A tyrosine sits on one helix of the target, flanked by isoleucine and valines, with a proline-bearing loop nearby. The target is a response regulatory domain-containing protein from Sphingobacterium, possibly just one domain of it, and the binder was a helical miniprotein of 75 residues. Everything said here about structures and binding comes from computation, and none of it was measured.

Target: MVKTLKMVICVVDDDPIFHYVCKVNFSLLSKNLELITFFDGRQAYDYFIARSEQGKSLPDVLLVDINMPIMNGWELVDHLSNKQLLQATKLYIVSSSVSPEDSFRSLSKKEVTSYVTKPLLKENFEAICQSDKDQI

Starting binder: MIRLFDEEEEREIAKELIRRAERLFGKNGDEFFREIRKLADSEDNLPKIILILYQIIQNYEQGRDFDFEIYFLDQ

The two are predicted to dock like this:
Amino acid sequence: MVKTLKMVICVVDDDPIFHYVCKVNFSLLSKNLELITFFDGRQAYDYFIARSEQGKSLPDVLLVDINMPIMNGWELVDHLSNKQLLQATKLYIVSSSVSPEDSFRSLSKKEVTSYVTKPLLKENFEAICQSDKDQI
Amino acid sequence: MIRLFDEEEEREIAKELIRRAERLFGKNGDEFFREIRKLADSEDNLPKIILILYQIIQNYEQGRDFDFEIYFLDQ
């Protein structure tokens, strides 16, 4: 029964309102969450690289919007995966529309925990928080 | 209730969401905005109002037919 671990959730999305929506919903579920937000994939990539080079822990959860202007979500995922920086991170792909191509791509990548379409519902946020707690 | 941003930032978010809704609904949105104003008057929780607006707009922009309008009004 662990209540002291702080889960770090990283959200990468070019819409600041989505960042706000995530902060509110996650805060309603737990006070032991830290949310880190980036507006594009390059900023998120640089963050992961810098933390890895400093020997610091990486986020427990990464939510990535697919459609971003500066290093889209798939480019970010591929770059992080090539550096082996997603091994301890649960990756959720977020999209504003249902795309068979993106859905199939999500299923074919071992790094992807789930593909979720916007708007994220309460049960989506709950699942994200609970999936990390179910680890031994 | 969550105070993750100051109130001025939340008001700017709400203003932006209203602008998005105005573009989506145009003149036919007057009844929708009247109902949103009633909600804001009866619900003294700006974050909740923002969440409801965001979900409505997201589903409408995506052409999805969700029955989502009550998920955040009465929990």
């Amino acid at each position: 029964m662990v209540k002291t671990l702080k889960m770090v959730i990283c959200v990468v999305d070019d819409d600041p309102i989505f960042h706000y929506v995530c902060k509110v919903n996650f805060s309603l579920l737990s006070k032991n969450l830290e949310l880190i937000t980036f507006f594009d994939g390059r900023q998120a990539y640089d963050y992961f690289i810098a933390r890895s080079e400093q020997g610091k822990s990486l986020p427990d959860v990464l939510l990535v919007d697919i459609n971003m202007p500066i290093m889209n979500g798939w480019e970010l995922v591929d770059h992080l995966s090539n550096k082996q920086l997603l091994q301890a991170t649960k990756l959720y792909i977020v999209s504003s529309s249902v795309s068979p191509e993106d859905s199939f791509r999500s299923l074919s990548k071992k790094e992807v925990t789930s593909y979720v379409t916007k708007p994220l519902l309460k049960e989506n946020f709950e699942a994200i928080c609970q999936s990390d707690k179910d680890q031994i | 209730m969550i105070r993750l941003f100051d109130e001025e930032e939340e008001r700017e978010i709400a203003k932006e969401l209203i602008r998005r809704a105005e573009r989506l609904f145009g003149k036919n949105g007057d009844e929708f905005f009247r109902e949103i104003r009633k909600l804001a008057d009866s619900e003294d929780n700006l974050p909740k109002i923002i969440l409801i607006l965001y979900q409505i707009i997201q589903n409408y922009e995506q052409g999805r037919d969700f029955d989502f309008e009550i998920y955040f009004l009465d929990q």

That tyrosine is target Y20. In the starting model, the binder's N-terminal loop and first helix covered it and target I17, while the third helix ran past target V24 and V21 to the loop holding P119. Each trial made several swaps at once in the incumbent, the best design so far. Residues are the binder's unless assigned to the target.

## Trial 1: positions 4, 16, 54 and 62

The predicted effect of L4T, E16S, Y54K and Q62L was strongly unfavorable, with no reliable placement of the binder. Y54, on the third helix, had rested against target I17, F18 and V21, a greasy patch that probably suits a charged lysine poorly. Leucine also could not reproduce Q62's hydrogen bonds to the target backbone at S96 and K118.

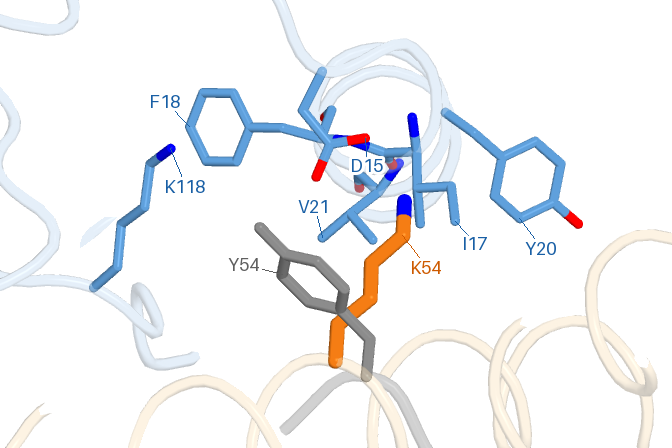
Y54K laid onto the earlier pose near target I17, F18 and V21, with the old side chain gray, the new one orange and target residues blue. Throughout, dashed lines are the polar contacts of just the one model drawn; only those that persist from model to model count as bonds in the text.

## Trial 2: positions 5, 51, 54 and 55

With F5M, L51Q, Y54H and Q55L in place, predicted binding fell steeply and the pose became uncertain. L51 had covered target V21 and V24, so glutamine and histidine together made the third helix's hydrophobic face more polar. The loop also gave up the ring that had leaned on target Y20 and K23.

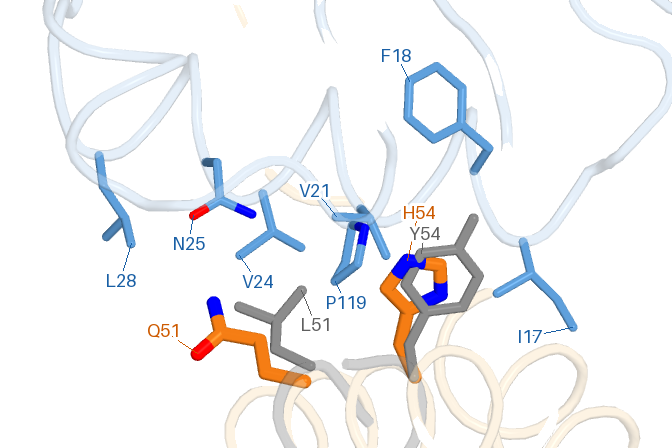
Y54H and L51Q with target I17, F18, V21 and V24.

## Trial 3: positions 5, 10, 54 and 62

The binder received F5L, E10D, Y54F and Q62D, and the computed outcome was a sharp decline, without a trustworthy complex. Conservative swaps can still remove something specific. Aspartate may be too short for E10's hydrogen bond to target Y20, and phenylalanine lacks Y54's hydroxyl, though neither loss was tested alone.

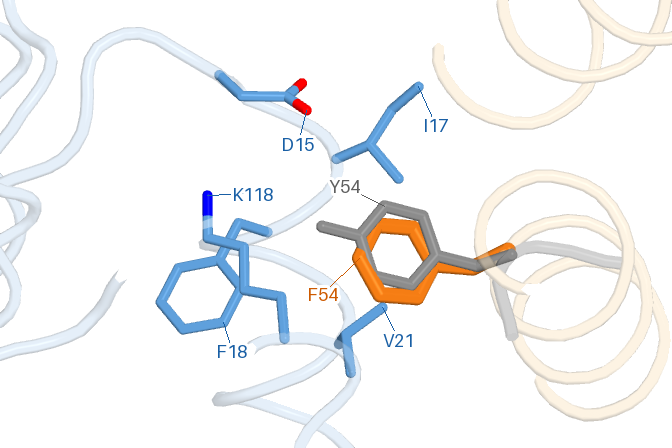
Y54F with target D15, I17, F18 and V21.

## Trial 4: positions 2, 13, 51 and 58

Once I2K, I13L, L51V and Q58N were made, the binder was expected to grip far more loosely than the incumbent, and it found no convincing pose. I13 had fitted against target I17 and Y20, L51 against V21 and V24, and Q58 against P119. Reshaping or shortening all three plausibly loosened the fit. The starting design remained the incumbent.

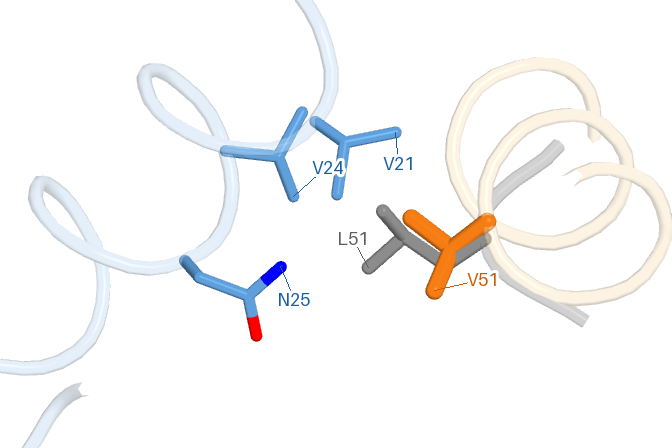
L51V with target V21, V24 and N25.

## Trial 5: positions 5, 47 and 61

For F5Y, P47E and E61K, the predicted outlook was positive, and all three were carried forward. Y5 lay against target Y20 and K23 as phenylalanine had, E47 took over proline's contact with target V24, and position 61 stayed off the interface. With the same partners before and after, the contacts did not explain the gain.

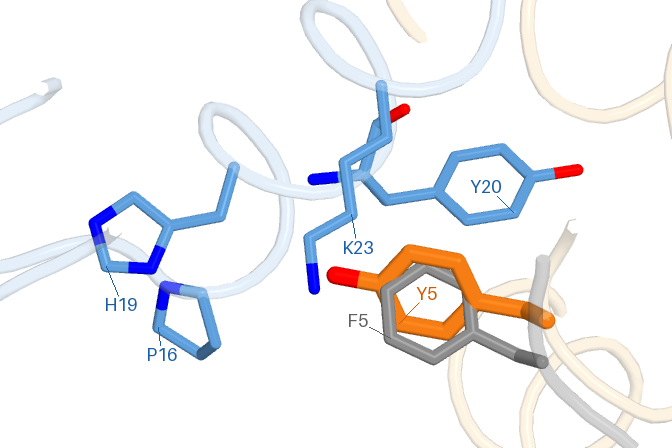
F5Y with target H19, Y20 and K23.

## Trial 6: positions 2, 10 and 54

When the binder took on I2W, E10L and Y54T, its modelled engagement was severely impaired, leaving no dependable pose. I2 had made no lasting contact, so suspicion fell on the other two. Leucine cannot hydrogen-bond to target Y20, and threonine has little of the bulk Y54 had laid on target I17 and V21.

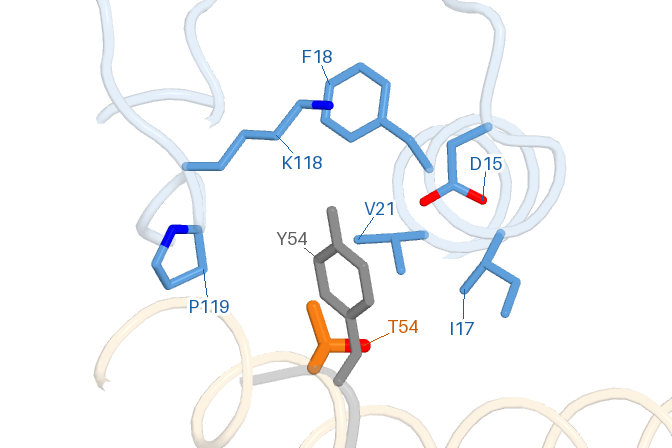
Y54T laid onto the earlier pose near target I17, F18 and V21.

## Trial 7: positions 2, 10, 20 and 47

I2M, E10A, R20Y and E47Q were predicted to be highly unfavorable, and the binder could not be placed with confidence. R20, on the first helix, had formed a salt bridge with target D15 and touched I17. Removing that charge along with E10's bond to target Y20 probably cost the helix both its polar anchors.

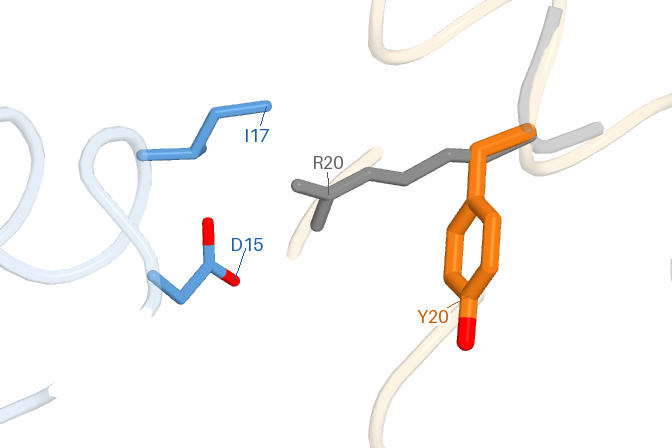
R20Y laid onto the earlier pose near target D15 and I17.

## Trial 8: positions 4, 5, 13 and 55

With L4N, Y5E, I13H and Q55R in place, computed binding fell. H13 still met target I17 and Y20, and R55 sat more fully on target P119. But N4 lost leucine's contact with target S27, and E5 let go of target Y20 and K23. I read this as the more polar loop releasing the target helix.

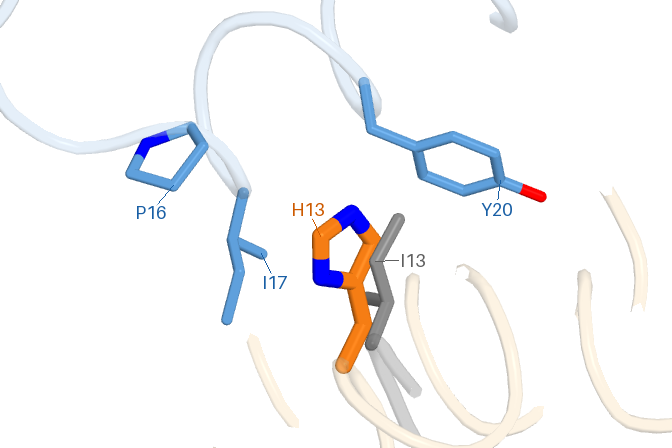
I13H with target P16, I17 and Y20.

## Trial 9: positions 2, 16 and 58

The swaps were I2H, E16L and Q58Y, and the modelled result was a decline. Position 2 still made no consistent contact, and L16 lost the touch E16 had on target I17, despite being greasier. Y58 kept target P119, which Y54 now reached while N59 slipped off it. The larger ring seemed mainly to redistribute packing.

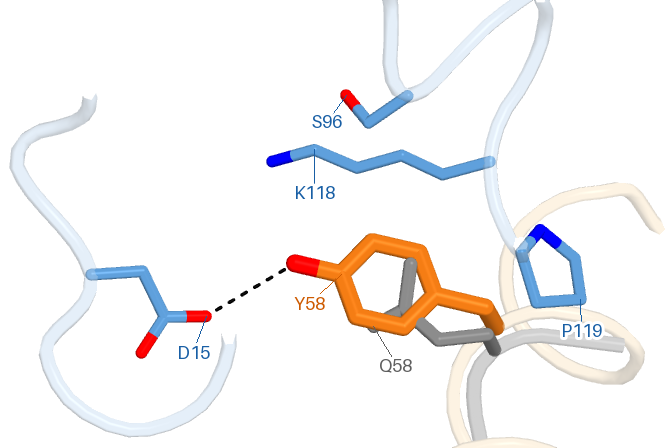
Q58Y with target S96, K118 and P119.

## Trial 10: positions 4, 20, 47 and 51

Once L4G, R20K, E47K and L51R were made, the predicted grip was much looser than the incumbent's, with no credible pose. Arginine put a charge where leucine had covered target V21, and glycine removed the side chain facing target S27. Lysine kept R20's charge, though perhaps not its geometry for pairing with target D15.

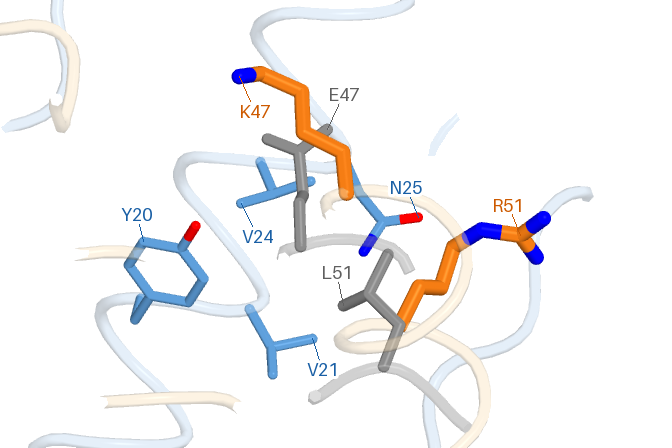
L51R and E47K with target Y20, V21 and V24.

## Trial 11: positions 35, 58, 59 and 62

The computed outlook for E35K, Q58E, N59Y and Q62R was positive, and this variant became the incumbent. E58 lay along target K118 as well as P119, and Y59 offered that proline an aromatic ring. R62 kept the hydrogen bond to the target's K118 backbone, lost the one to S96, and settled against T117. K35, on the second helix, touched nothing steadily.

Fuller coverage of this target loop may explain the gain, which came despite E58 approaching the like charge of target D15.

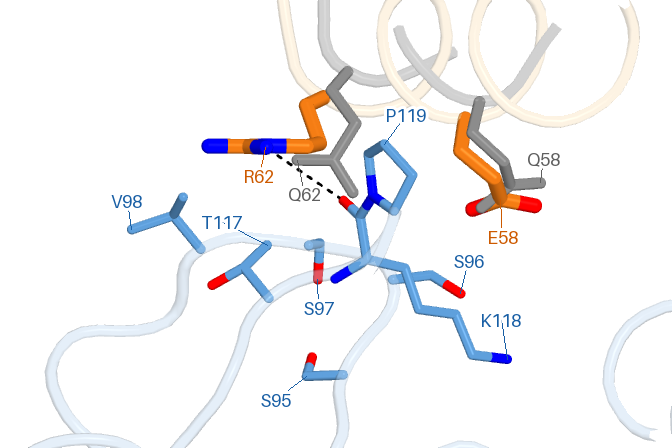
Q62R and Q58E with target S96, T117, K118 and P119.

## Trial 12: positions 13, 54 and 58

Taking on I13Y, Y54H and E58N badly impaired predicted engagement and left the pose unresolved. Tyrosine may have crowded the space beside target I17 and Y20. Histidine again offered less hydrophobic surface to target I17, F18 and V21, and asparagine lacked E58's reach along target K118.

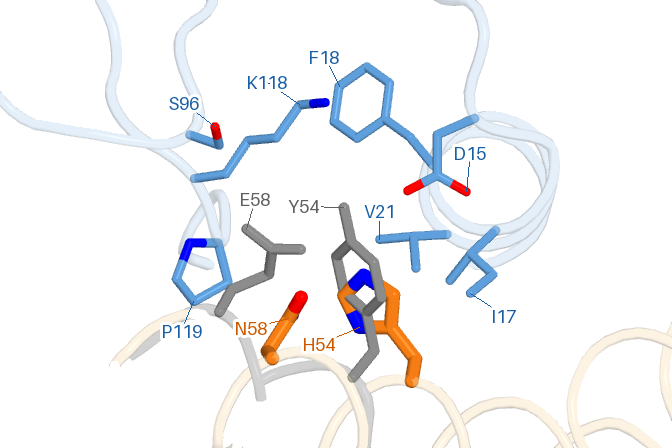
Y54H and E58N with target I17, F18, V21, K118 and P119.

## Trial 13: positions 3, 17 and 55

The predicted effect of R3E, L17A and Q55L was favorable, and all three were kept. L55 gave target P119 a nonpolar partner in place of glutamine. E3 only grazed target K23, and A17 retained little of leucine's contact with target I17. The striking change was at unswapped I2, which now lay against target K23, F26 and S27, although E16 left target I17 and L51 left V24.

Removing a positive charge near target K23 may have helped the loop settle, but no swap was isolated. Q55L had also been in trial 2, so a losing group need not condemn each member.

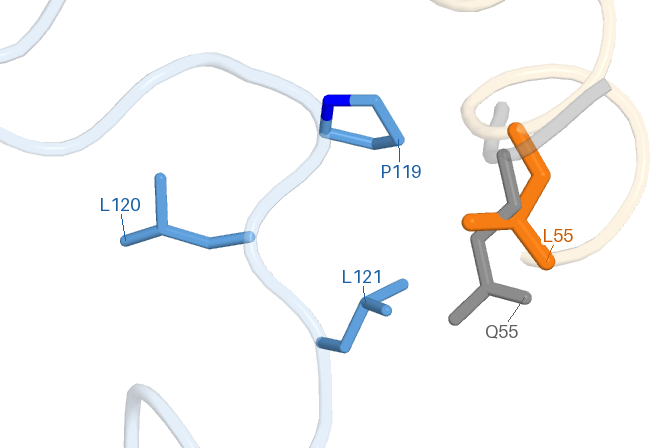
Q55L with target P119, L120 and L121.

## Trial 14: positions 5, 17 and 62

With Y5E, A17P and R62Q in place, modelled binding dropped sharply and no firm pose emerged. Proline within the first helix probably disrupted its backbone hydrogen bonding. The variant also lost the ring against target Y20 and K23, and the arginine lying on target T117.

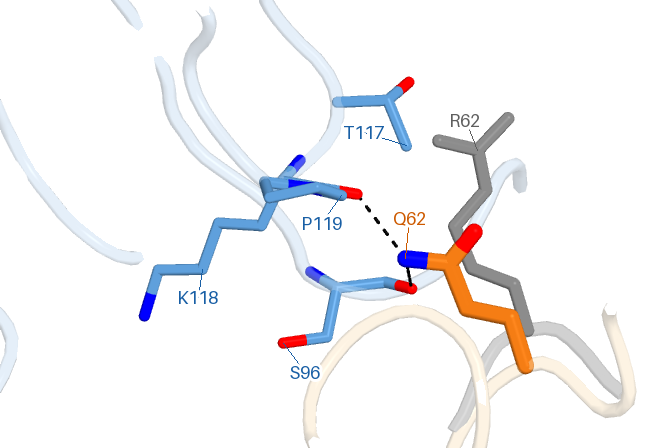
R62Q with target T117, K118 and P119.

## Trial 15: positions 1, 20 and 54

The binder was given M1Y, R20G and Y54V, and the prediction was a large decline with no reliable complex. In this incumbent, Y54 spanned target I17, F18, V21 and P119 and hydrogen-bonded to the backbone of L120, far beyond a valine's reach. Glycine could not pair with target D15. M1 bonded to target L33 through its backbone, so that swap was harder to judge.

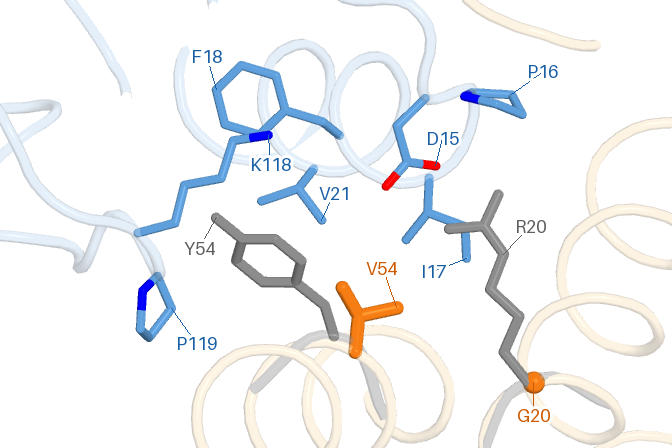
Y54V and R20G laid onto the earlier pose near target D15, I17, F18 and V21.

## Trial 16: positions 5, 17 and 58

Once Y5I, A17V and E58D were made, the computed grip was far looser than the incumbent's. I5 still met target Y20 and K23, and V17 improved contact with target I17. However, D58 kept only target P119, losing K118 and a hydrogen bond to S96. Y54 left target P119 and the L120 backbone, bonding to D15 instead. That retreat from the target loop was a plausible cause.

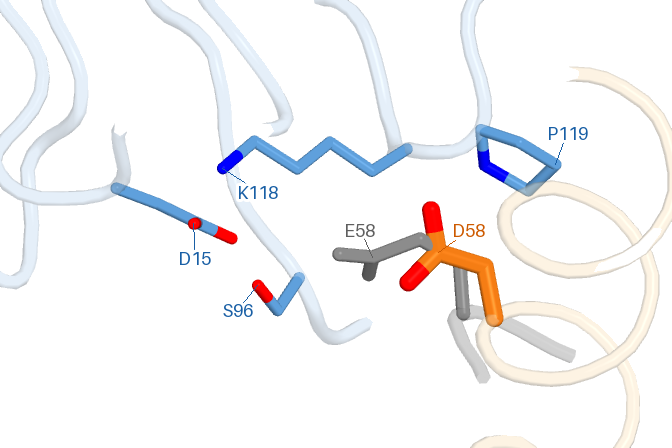
E58D with target D15, S96, K118 and P119.

## Trial 17: positions 5, 13 and 58

For Y5D, I13V and E58Y, the predicted outlook was strongly negative. Locally, Y58 looked attractive, hydrogen-bonding to target D15 and K118 and covering S96 and P119, while V13 kept isoleucine's partners. But D5 released target Y20 and K23, and I2 came off target K23, F26 and S27. A new salt bridge from E9 to target K23 apparently could not compensate for the loosened N-terminal loop.

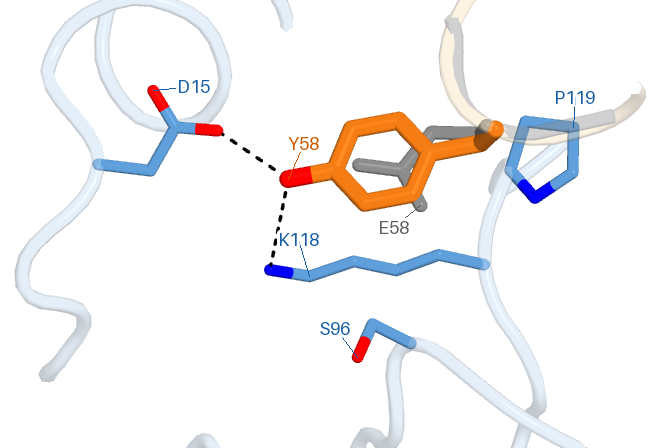
E58Y with target D15, S96, K118 and P119.

## Trial 18: positions 5, 20 and 47

When the binder took on Y5M, R20S and E47K, its expected engagement was impaired. M5 held target Y20 but lost K23, and S20 gave up both the salt bridge to target D15 and the contact with I17. K47 touched target Y20 and V24 just as glutamate had, making the first two swaps the likelier causes.

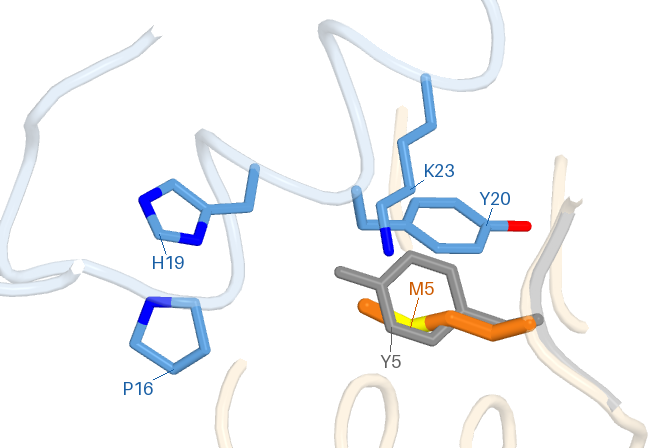
Y5M with target H19, Y20 and K23.

## Trial 19: positions 3, 20 and 54

E3L, R20G and Y54M were computed to be very unfavorable, with no convincing placement. E3 had hardly met the target, whereas glycine again removed the pairing with target D15. Methionine is hydrophobic, but has neither Y54's flat ring nor a hydroxyl for the target's L120 backbone.

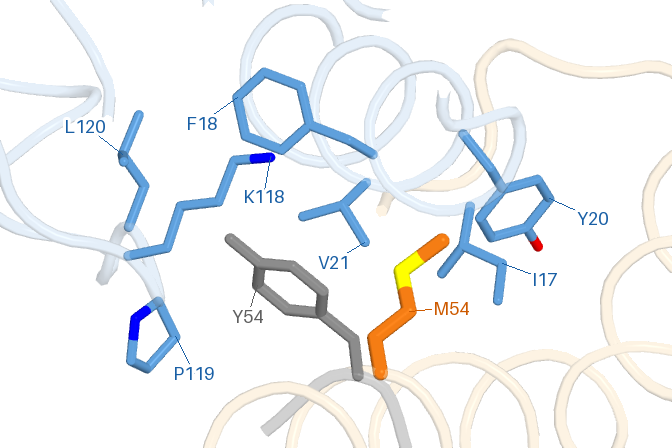
Y54M laid onto the earlier pose near target I17, F18, V21, P119 and L120.

## What the target wants

The best design was the incumbent from trial 13, combining the swaps of trials 5, 11 and 13. Its predicted binding was far better than the start's, and its interface was modelled with confidence.

Final binder: MIELYDEEEEREIAKEAIRRAERLFGKNGDEFFRKIRKLADSEDNLEKIILILYLIIEYYKRGRDFDFEIYFLDQ

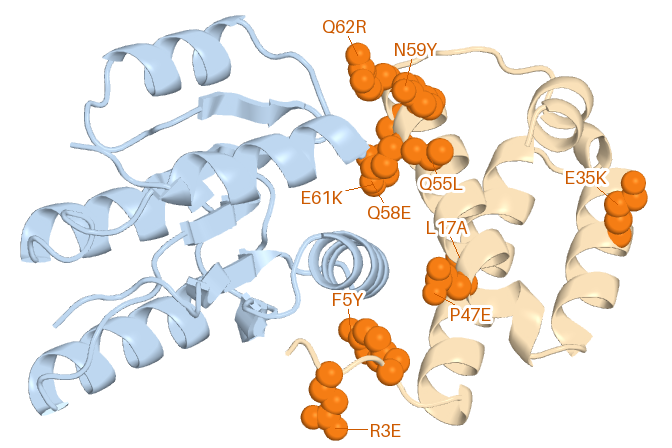
The final complex, with the target pale blue, the binder pale orange and side chains that differ from the start as orange spheres.

The predictions favor tyrosine at binder position 54, bridging the target's I17, F18 and V21 patch and its P119 loop, with leucine at 51 on target V21. Every variant replacing either lost its pose, though always alongside other swaps. Around target Y20, they favor an aromatic ring at 5, glutamate at 10 for the hydrogen bond, and isoleucine at 13, supported by E47 and I50. Arginine at 20 supplies the partner for target D15.

At the edges, the models favor a nonpolar I2 against target K23, F26 and S27, and cover for the target's T117 to P119 stretch from L55, Y59 and the long side chains of E58 and R62. They argue against acids at 5, charge or polarity at 51, shorter residues at 10, 20 and 58, proline within the first helix, and gaining contacts at one edge while releasing the other.